An arginine on a loop between two strands of the target, a BrnT family toxin from Eggerthellaceae, marked one end of the binding site. The starting design, a 64-residue minibinder, ran its acidic tail past that arginine and laid two helices against the neighboring strands. All structures and outcomes described here were predicted by computer, and none was measured.

Target: MEFEYDPNKSASNLEKHGIDFEQAQELWKGKDVTIPLRGDHEEQRYAVLGTIDGKHWTAVITFRDARIRIISVRRSRVKEASYYDAKED

Starting binder: DMSRAEMRKSVIDAREEMRKHLEKRIAKFGDKVSPEEIAKQEKHLERLEEMIETGVFFMLDDDD

Backbone model:
Amino acid sequence: MEFEYDPNKSASNLEKHGIDFEQAQELWKGKDVTIPLRGDHEEQRYAVLGTIDGKHWTAVITFRDARIRIISVRRSRVKEASYYDAKED
Amino acid sequence: DMSRAEMRKSVIDAREEMRKHLEKRIAKFGDKVSPEEIAKQEKHLERLEEMIETGVFFMLDDDD
Repeated sequence: MEFEYDPNKSASNLEKHGIDFEQAQELWKGKDVTIPLRGDHEEQRYAVLGTIDGKHWTAVITFRDARIRIISVRRSRVKEASYYDAKED
Repeated sequence: DMSRAEMRKSVIDAREEMRKHLEKRIAKFGDKVSPEEIAKQEKHLERLEEMIETGVFFMLDDDD
């Protein structure tokens, strides 16, 4: 999988959420679950649910041609982690 | 709040976008796209198809 992102957003995300967007790429190395987000954005956004070292993370992304653009990454909420755990890979 | 019809349309559009993204990945990167990645992307498409067929939607709000 190929990624792109705003480096300034990656640095802010590290400060706010304890993970930058290079580290977040690990979410795509294991089981992940992708679902569309509701919103009024011109470009459709998706939540990617996954784990890193046993912790649940949720990435917000868009699809850019053959790449994934990472917008933000945070710890999963309880309902997101539960949904992720319930899905078979 | 989105109606059931609006949610179905959103998921149909998402499935199409994800399918096209996989096609673009394969077209651009060819053999570098592993069978494991293809299987995962196909599983994502299957989950969206199941939502469309059953009418049981799971969607999240964008909070950022």

Each trial mutated the parent sequence, meaning the best design so far. Mutated residues always belonged to the binder, and the partners they touched to the target.

The first trial was K24Y/D62N. Lys24, on helix 1, had formed a salt bridge with target Asp65, and Asp62, in the tail, one with target Arg45. With both mutations applied, predicted binding went down. Both bridges vanished, although Asn62 kept the hydrogen bonds to Arg38 and His41. Either lost bridge might have been dispensable, and the bulk of Tyr24 was another possible cause.

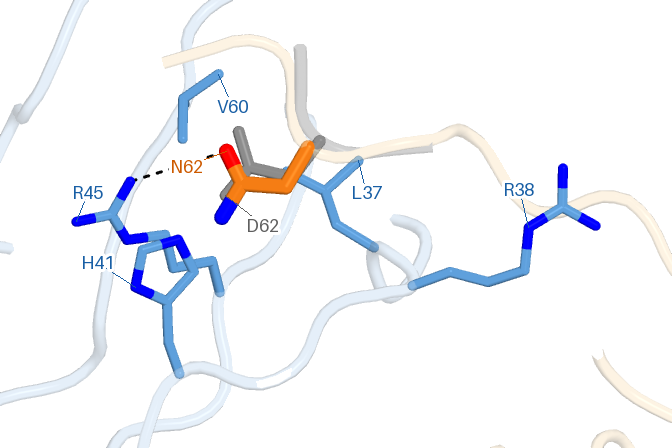
D62N near target Leu37, Arg38, His41 and Arg45, with the old side chain gray, the new one orange and target residues blue. Here and below, any dashes link polar atoms that lie close in one sampled model; the text counts only contacts that most of the models share.

In L48E/D64N, Leu48 on helix 2 had grazed target Thr34 and Pro36, and Asp64 had brushed Arg45, Ile71 and Ser72. Next to the parent sequence, this variant was predicted to bind far worse. Glu48 found no stable partner, Asn64 only skimmed Ser72, and the binder shifted on the target. A charge in place of leucine may have disturbed the helix packing.

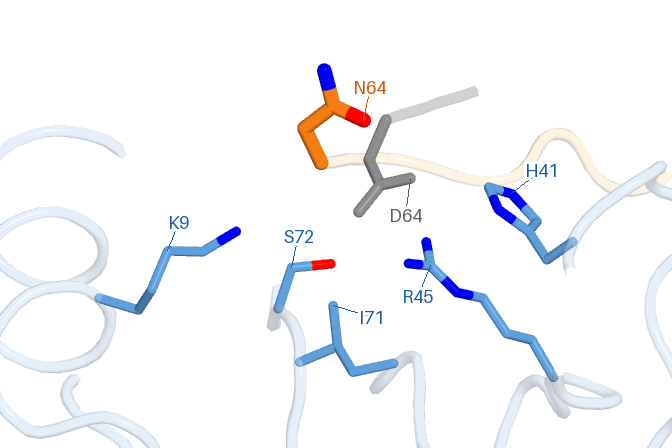
D64N with target Arg45, Ile71 and Ser72.

M51R/D62E replaced a helix 2 methionine lying lightly against target Ile35 and Tyr83, and lengthened the acid paired with Arg45. The computed consequence was greatly weakened binding. Glu62 kept the salt bridge but lost the backbone hydrogen bond to Arg38. Arg51 brought a charge to a largely nonpolar patch without finding an acid, a plausible but unproven cause.

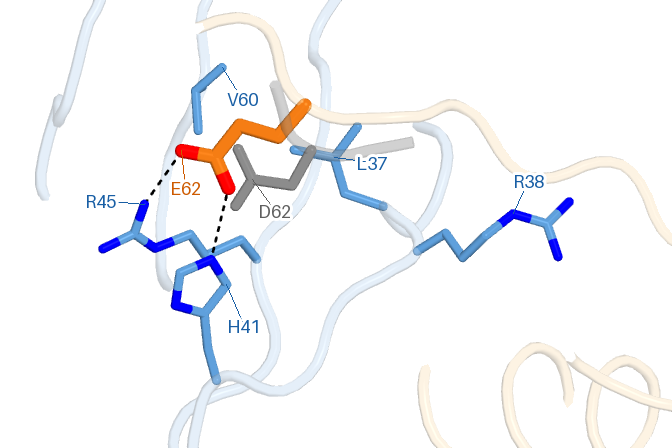
D62E with target Leu37, Arg38, His41 and Arg45.

R25K/E37V changed two residues that touched target Met1, one on each helix. Arg25 had also hydrogen-bonded to the backbone of Ala66. When the pair was applied, modelled binding fell. Lys25 made only glancing contact and Val37 had no lasting partner, suggesting a looser hold on this edge of the site.

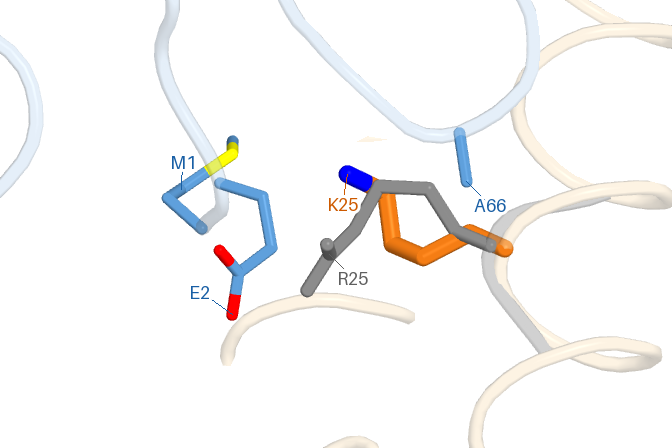
R25K with target Met1, Glu2 and Ala66.

In M18L/M59L, Met18 on helix 1 had rested against target Thr34, Tyr46 and Phe63, while Met59 in the tail had grazed Pro36. The variant was predicted to bind about as well as the parent sequence, which was retained. Leu18 reached only Phe63, and Leu59 settled against Arg38. Binder Glu17 let go of Tyr46 as binder Ala14 gained a hydrogen bond to it, so gains and losses may have cancelled.

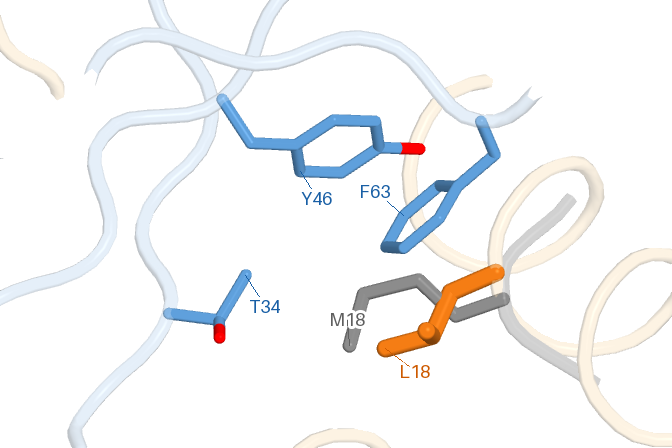
M18L with target Thr34, Tyr46 and Phe63.

R47Q/M59A shortened the same methionine along with Arg47 on helix 2, which had lain against target Val33 and hydrogen-bonded to the backbone of Glu88. The predicted result was weaker binding. Ala59 touched Arg38, but Gln47 merely skimmed Asp32, Val33 and Thr34. The smaller side chains probably covered too little surface.

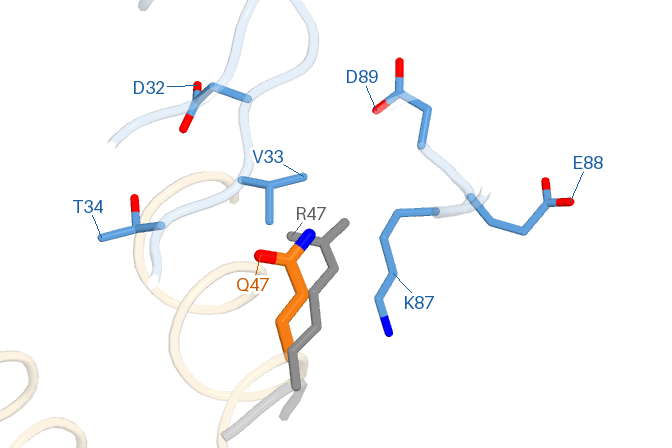
R47Q with target Asp32, Val33, Thr34 and Glu88.

M2D/M59W altered both ends of the binder, where Met2 had leaned on target Arg38 and Met59 had brushed Pro36. With these mutations, computed binding dropped. Trp59 reached Arg38 and made a backbone hydrogen bond with Lys79, while Asp2 held no contact. An acid on a presumably mobile terminus did not secure a salt bridge simply by being near an arginine.

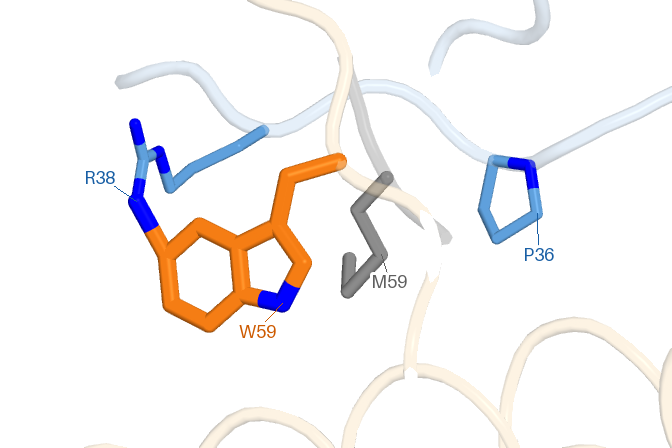
M59W with target Pro36 and Arg38.

H21Y/M59L revisited leucine beside target Pro36 and replaced His21 on helix 1, which had touched Phe63, Ala66 and Arg67 and hydrogen-bonded to the Arg67 backbone. This variant was predicted to bind better and became the parent sequence. Tyr21 gave up the hydrogen bond but extended to Ile68, and Leu59 lay against both Pro36 and Arg38. The larger ring probably suited this nonpolar patch, though neither mutation was tested alone.

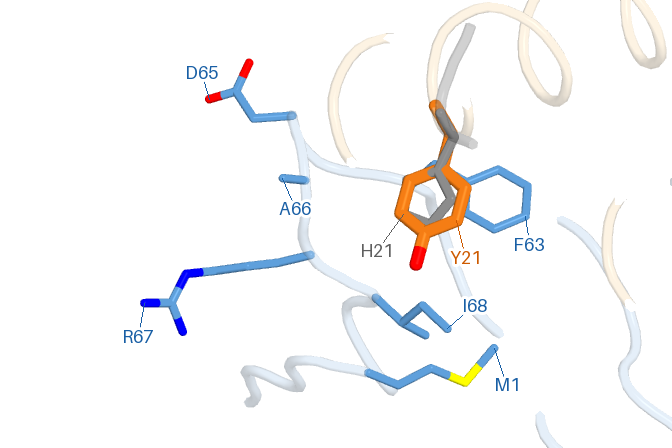
H21Y with target Phe63, Ala66, Arg67 and Ile68.

R25M/E37D returned to the two residues touching target Met1. The expected consequence was preserved binding, and the parent sequence stayed. Met25 only grazed Ala66, whereas Asp37 kept its contact with Met1 and hydrogen-bonded to its backbone. An acid seemed to suit this spot near the target's amino terminus, and the arginine looked replaceable.

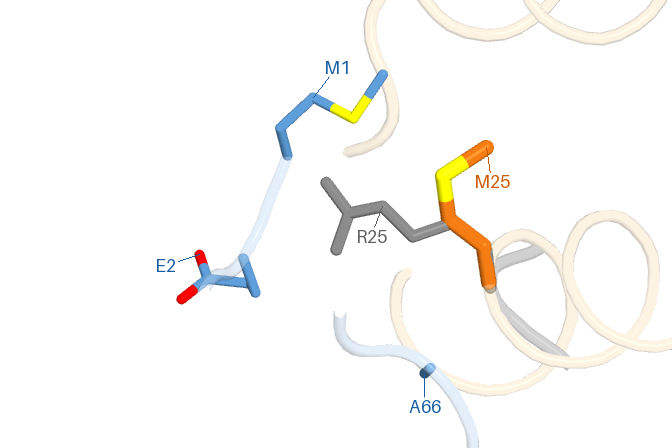
R25M with target Met1, Glu2 and Ala66.

E37T/D61L removed two acids, Glu37 beside target Met1 and Asp61, which had formed a salt bridge with Arg38. Once both were replaced, predicted binding fell sharply. Thr37 scarcely reached Met1, and Leu61 touched Arg38 without being able to balance its charge. The lost bridge was a likely contributor, although Thr37 could have shared the blame.

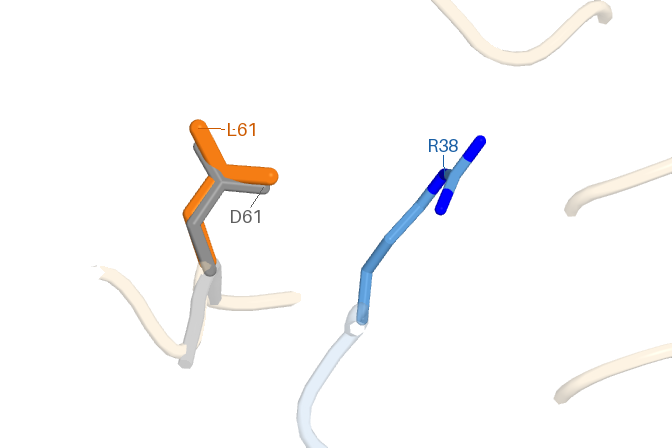
D61L with target Arg38.

Y21R/F58L exchanged two aromatic residues. Tyr21 had covered the patch around target Phe63, and Phe58 in the tail had sat against Ile35, Lys79 and Tyr83. Next to the parent sequence, the variant was predicted to bind far worse. It could not be placed reliably on the target, so no contacts could be read. One or both rings may have served as an anchor.

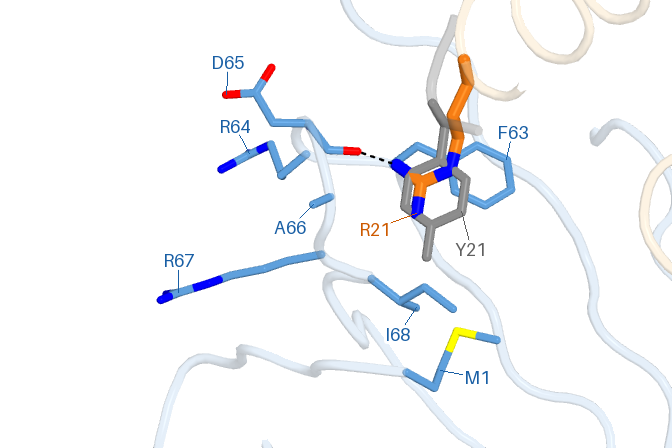
Y21R with target Phe63, Ala66, Arg67 and Ile68.

K28Y/F29M changed neighbors on helix 1 that both touched target Ala66, with Phe29 also reaching Glu2. The modelled outcome was essentially unchanged binding, so neither was kept. Tyr28 stayed on Ala66 and Met29 lost contact, while binder Arg25 gained a salt bridge with Glu2. This rim appeared able to rearrange at little cost.

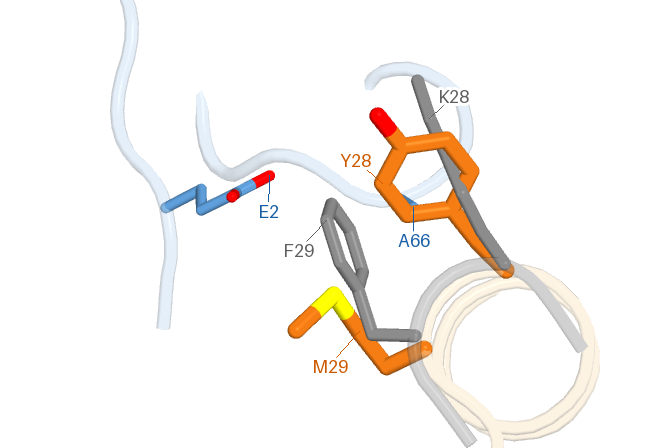
K28Y and F29M with target Glu2 and Ala66.

In S10I/H44Q, Ser10 on helix 1 had lacked a stable partner, and His44 on helix 2 had hydrogen-bonded to target Asp32 and Thr34. With the pair applied, predicted binding went up, and the variant became the parent sequence. Ile10 met Pro36. Gln44 bonded to both the side chains and the backbone of Asp32 and Thr34 and touched Val33, while binder Glu17 regained Tyr46. A flexible amide can donate and accept hydrogen bonds along a strand, but the added nonpolar contact could equally have helped.

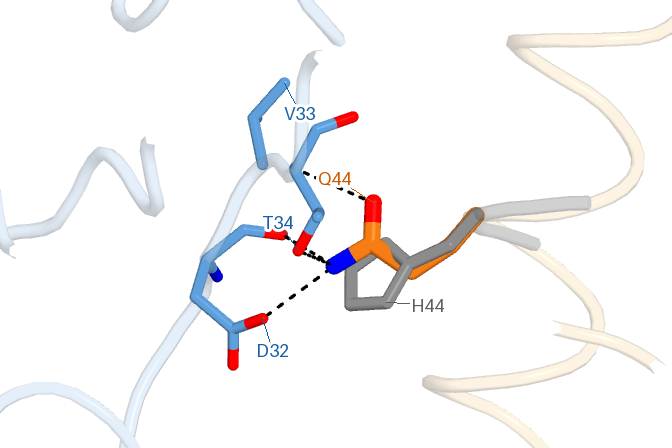
H44Q with target Asp32, Val33 and Thr34.

E17D/D64Q shortened Glu17, which had touched target Phe63 and hydrogen-bonded to Tyr46, and replaced Asp64, now bonded to Ser72. The variant was predicted to bind as well as the parent sequence, which was retained. Asp17 held Tyr46 but lost Phe63, and Gln64 came free. Neither lost contact seemed important.

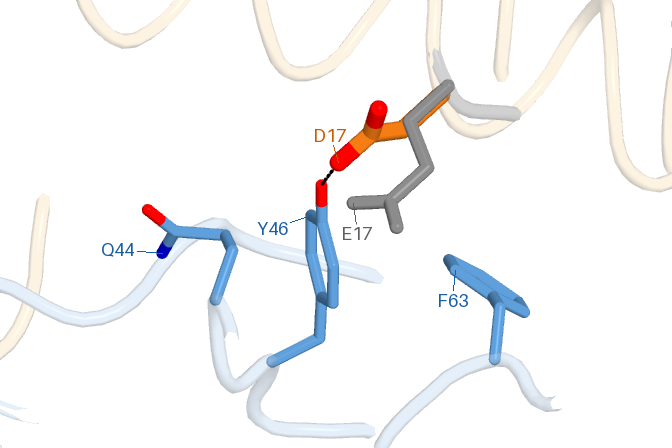
E17D with target Tyr46 and Phe63.

K24A/D62Y changed Lys24, lying against target Asp65 and Ala66, and Asp62, which had touched Leu37 and bonded to Arg38, His41 and Arg45. The computed consequence was preserved binding, and the parent sequence stood. Ala24 kept its contacts, but Tyr62 retained only Leu37. The polar network of Asp62 apparently mattered less than its appearance suggested.

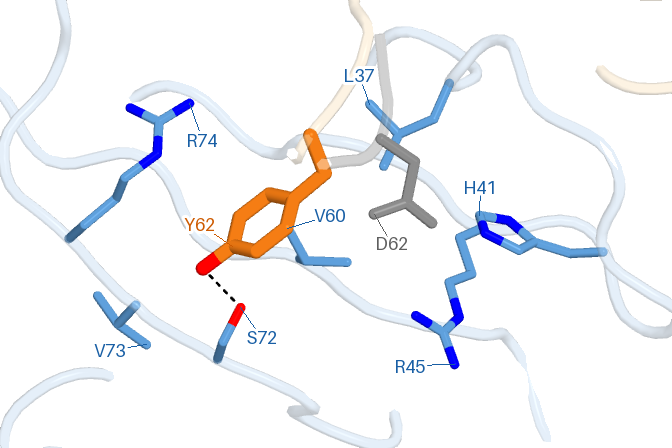
D62Y with target Leu37, His41 and Arg45.

E17Y/D62S replaced the acids facing target Tyr46 and Arg45. With both applied, predicted binding stayed flat, and neither was carried forward. Tyr17 lay against target Gln44, Tyr46 and Phe63 and bonded to the Phe63 backbone, while binder Ile10 lost Pro36. Ser62 kept the hydrogen bonds to Arg38 and His41 without the salt bridge, again suggesting that this charge was optional.

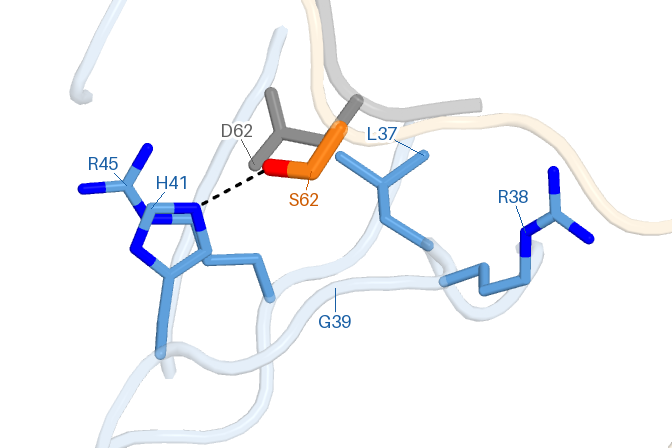
D62S with target Leu37, Arg38, His41 and Arg45.

M18Y/D63W put large rings in place of Met18, on target Thr34, Tyr46 and Phe63, and Asp63, paired with Arg77. Modelled binding matched that of the parent sequence, which stayed. Tyr18 kept Thr34 and Phe63 and made a backbone hydrogen bond with Tyr46. Trp63 spread over target Thr58 to Val60 and Ser72 to Arg74. That new surface may only have offset the lost salt bridge and the weakened contacts of helix 1.

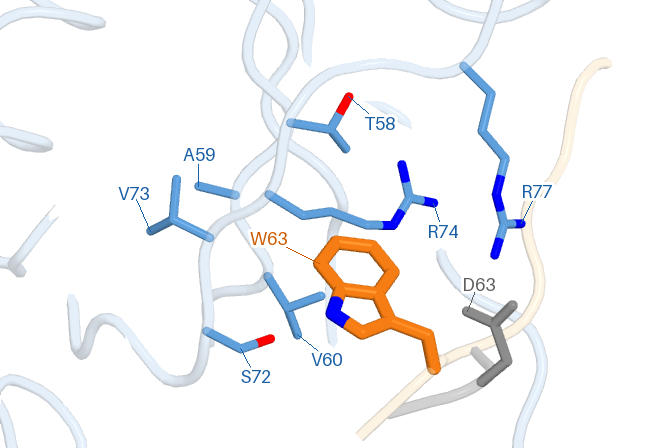
D63W with target Val60, Ser72, Arg74 and Arg77.

M2W/E37P changed Met2, against target Arg38, and Glu37, against target Met1. The predicted consequence was weakened binding. Trp2 still touched Arg38, but Pro37 had no partner, and binder Gln44 lost a hydrogen bond to Thr34. Proline may have unsettled helix 2, and every variant lacking an acid at this position had fared worse.

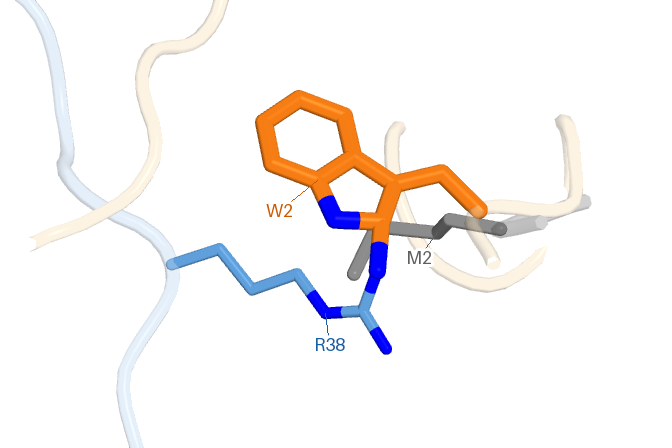
M2W with target Arg38.

Y21F/R47F removed the hydroxyl from the ring on target Phe63 and replaced Arg47, which had touched Val33 and bonded to the backbones of Asp32 and Glu88. With this pair, computed binding held level, and the parent sequence was kept. Phe21 covered the same patch plus Met1 and Asp65, and Phe47 lay on Val33 and Lys87. Surface coverage seemed to matter more than polar groups at both positions.

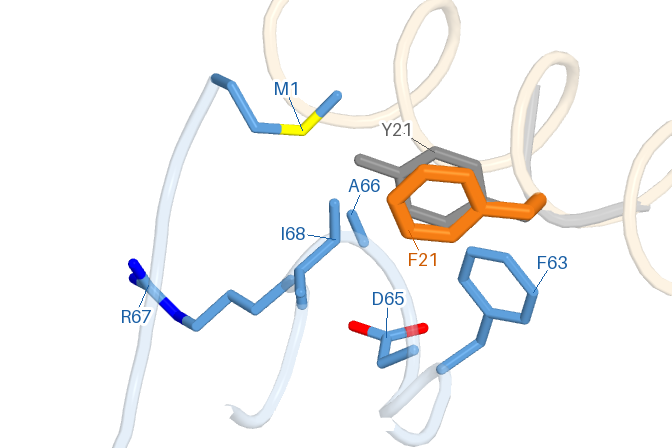
Y21F with target Phe63, Ala66, Arg67 and Ile68.

The best design was therefore S10I/H21Y/H44Q/M59L, predicted to bind better than the start, with a confidently modelled interface.

Final binder: DMSRAEMRKIVIDAREEMRKYLEKRIAKFGDKVSPEEIAKQEKQLERLEEMIETGVFFLLDDDD

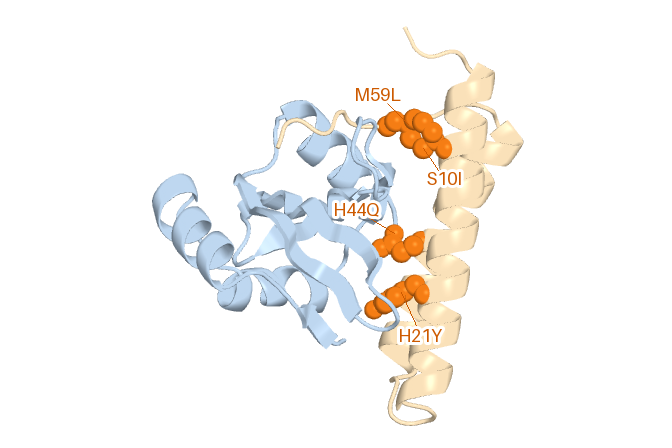
The final complex, with the target pale blue, the binder pale orange and the side chains changed from the start as orange spheres.

Because mutations came in pairs, the preferences at single positions remained inferences. The predictions favored an aromatic ring at binder position 21, over target Phe63 and Ile68, and retention of Phe58 against Ile35 and Tyr83. They favored isoleucine at 10 and leucine at 59 around target Pro36, glutamine at 44 along the Asp32 to Thr34 stretch, and a large side chain at 47 over Val33. Acids were preferred at 37, near target Met1, and at 61, opposite Arg38, whereas positions 17, 18, 28, 29, 62 and 63 tolerated quite different side chains. The predictions argued against charges at 48 and 51, proline at 37, and giving up the rings at 21 and 58 together.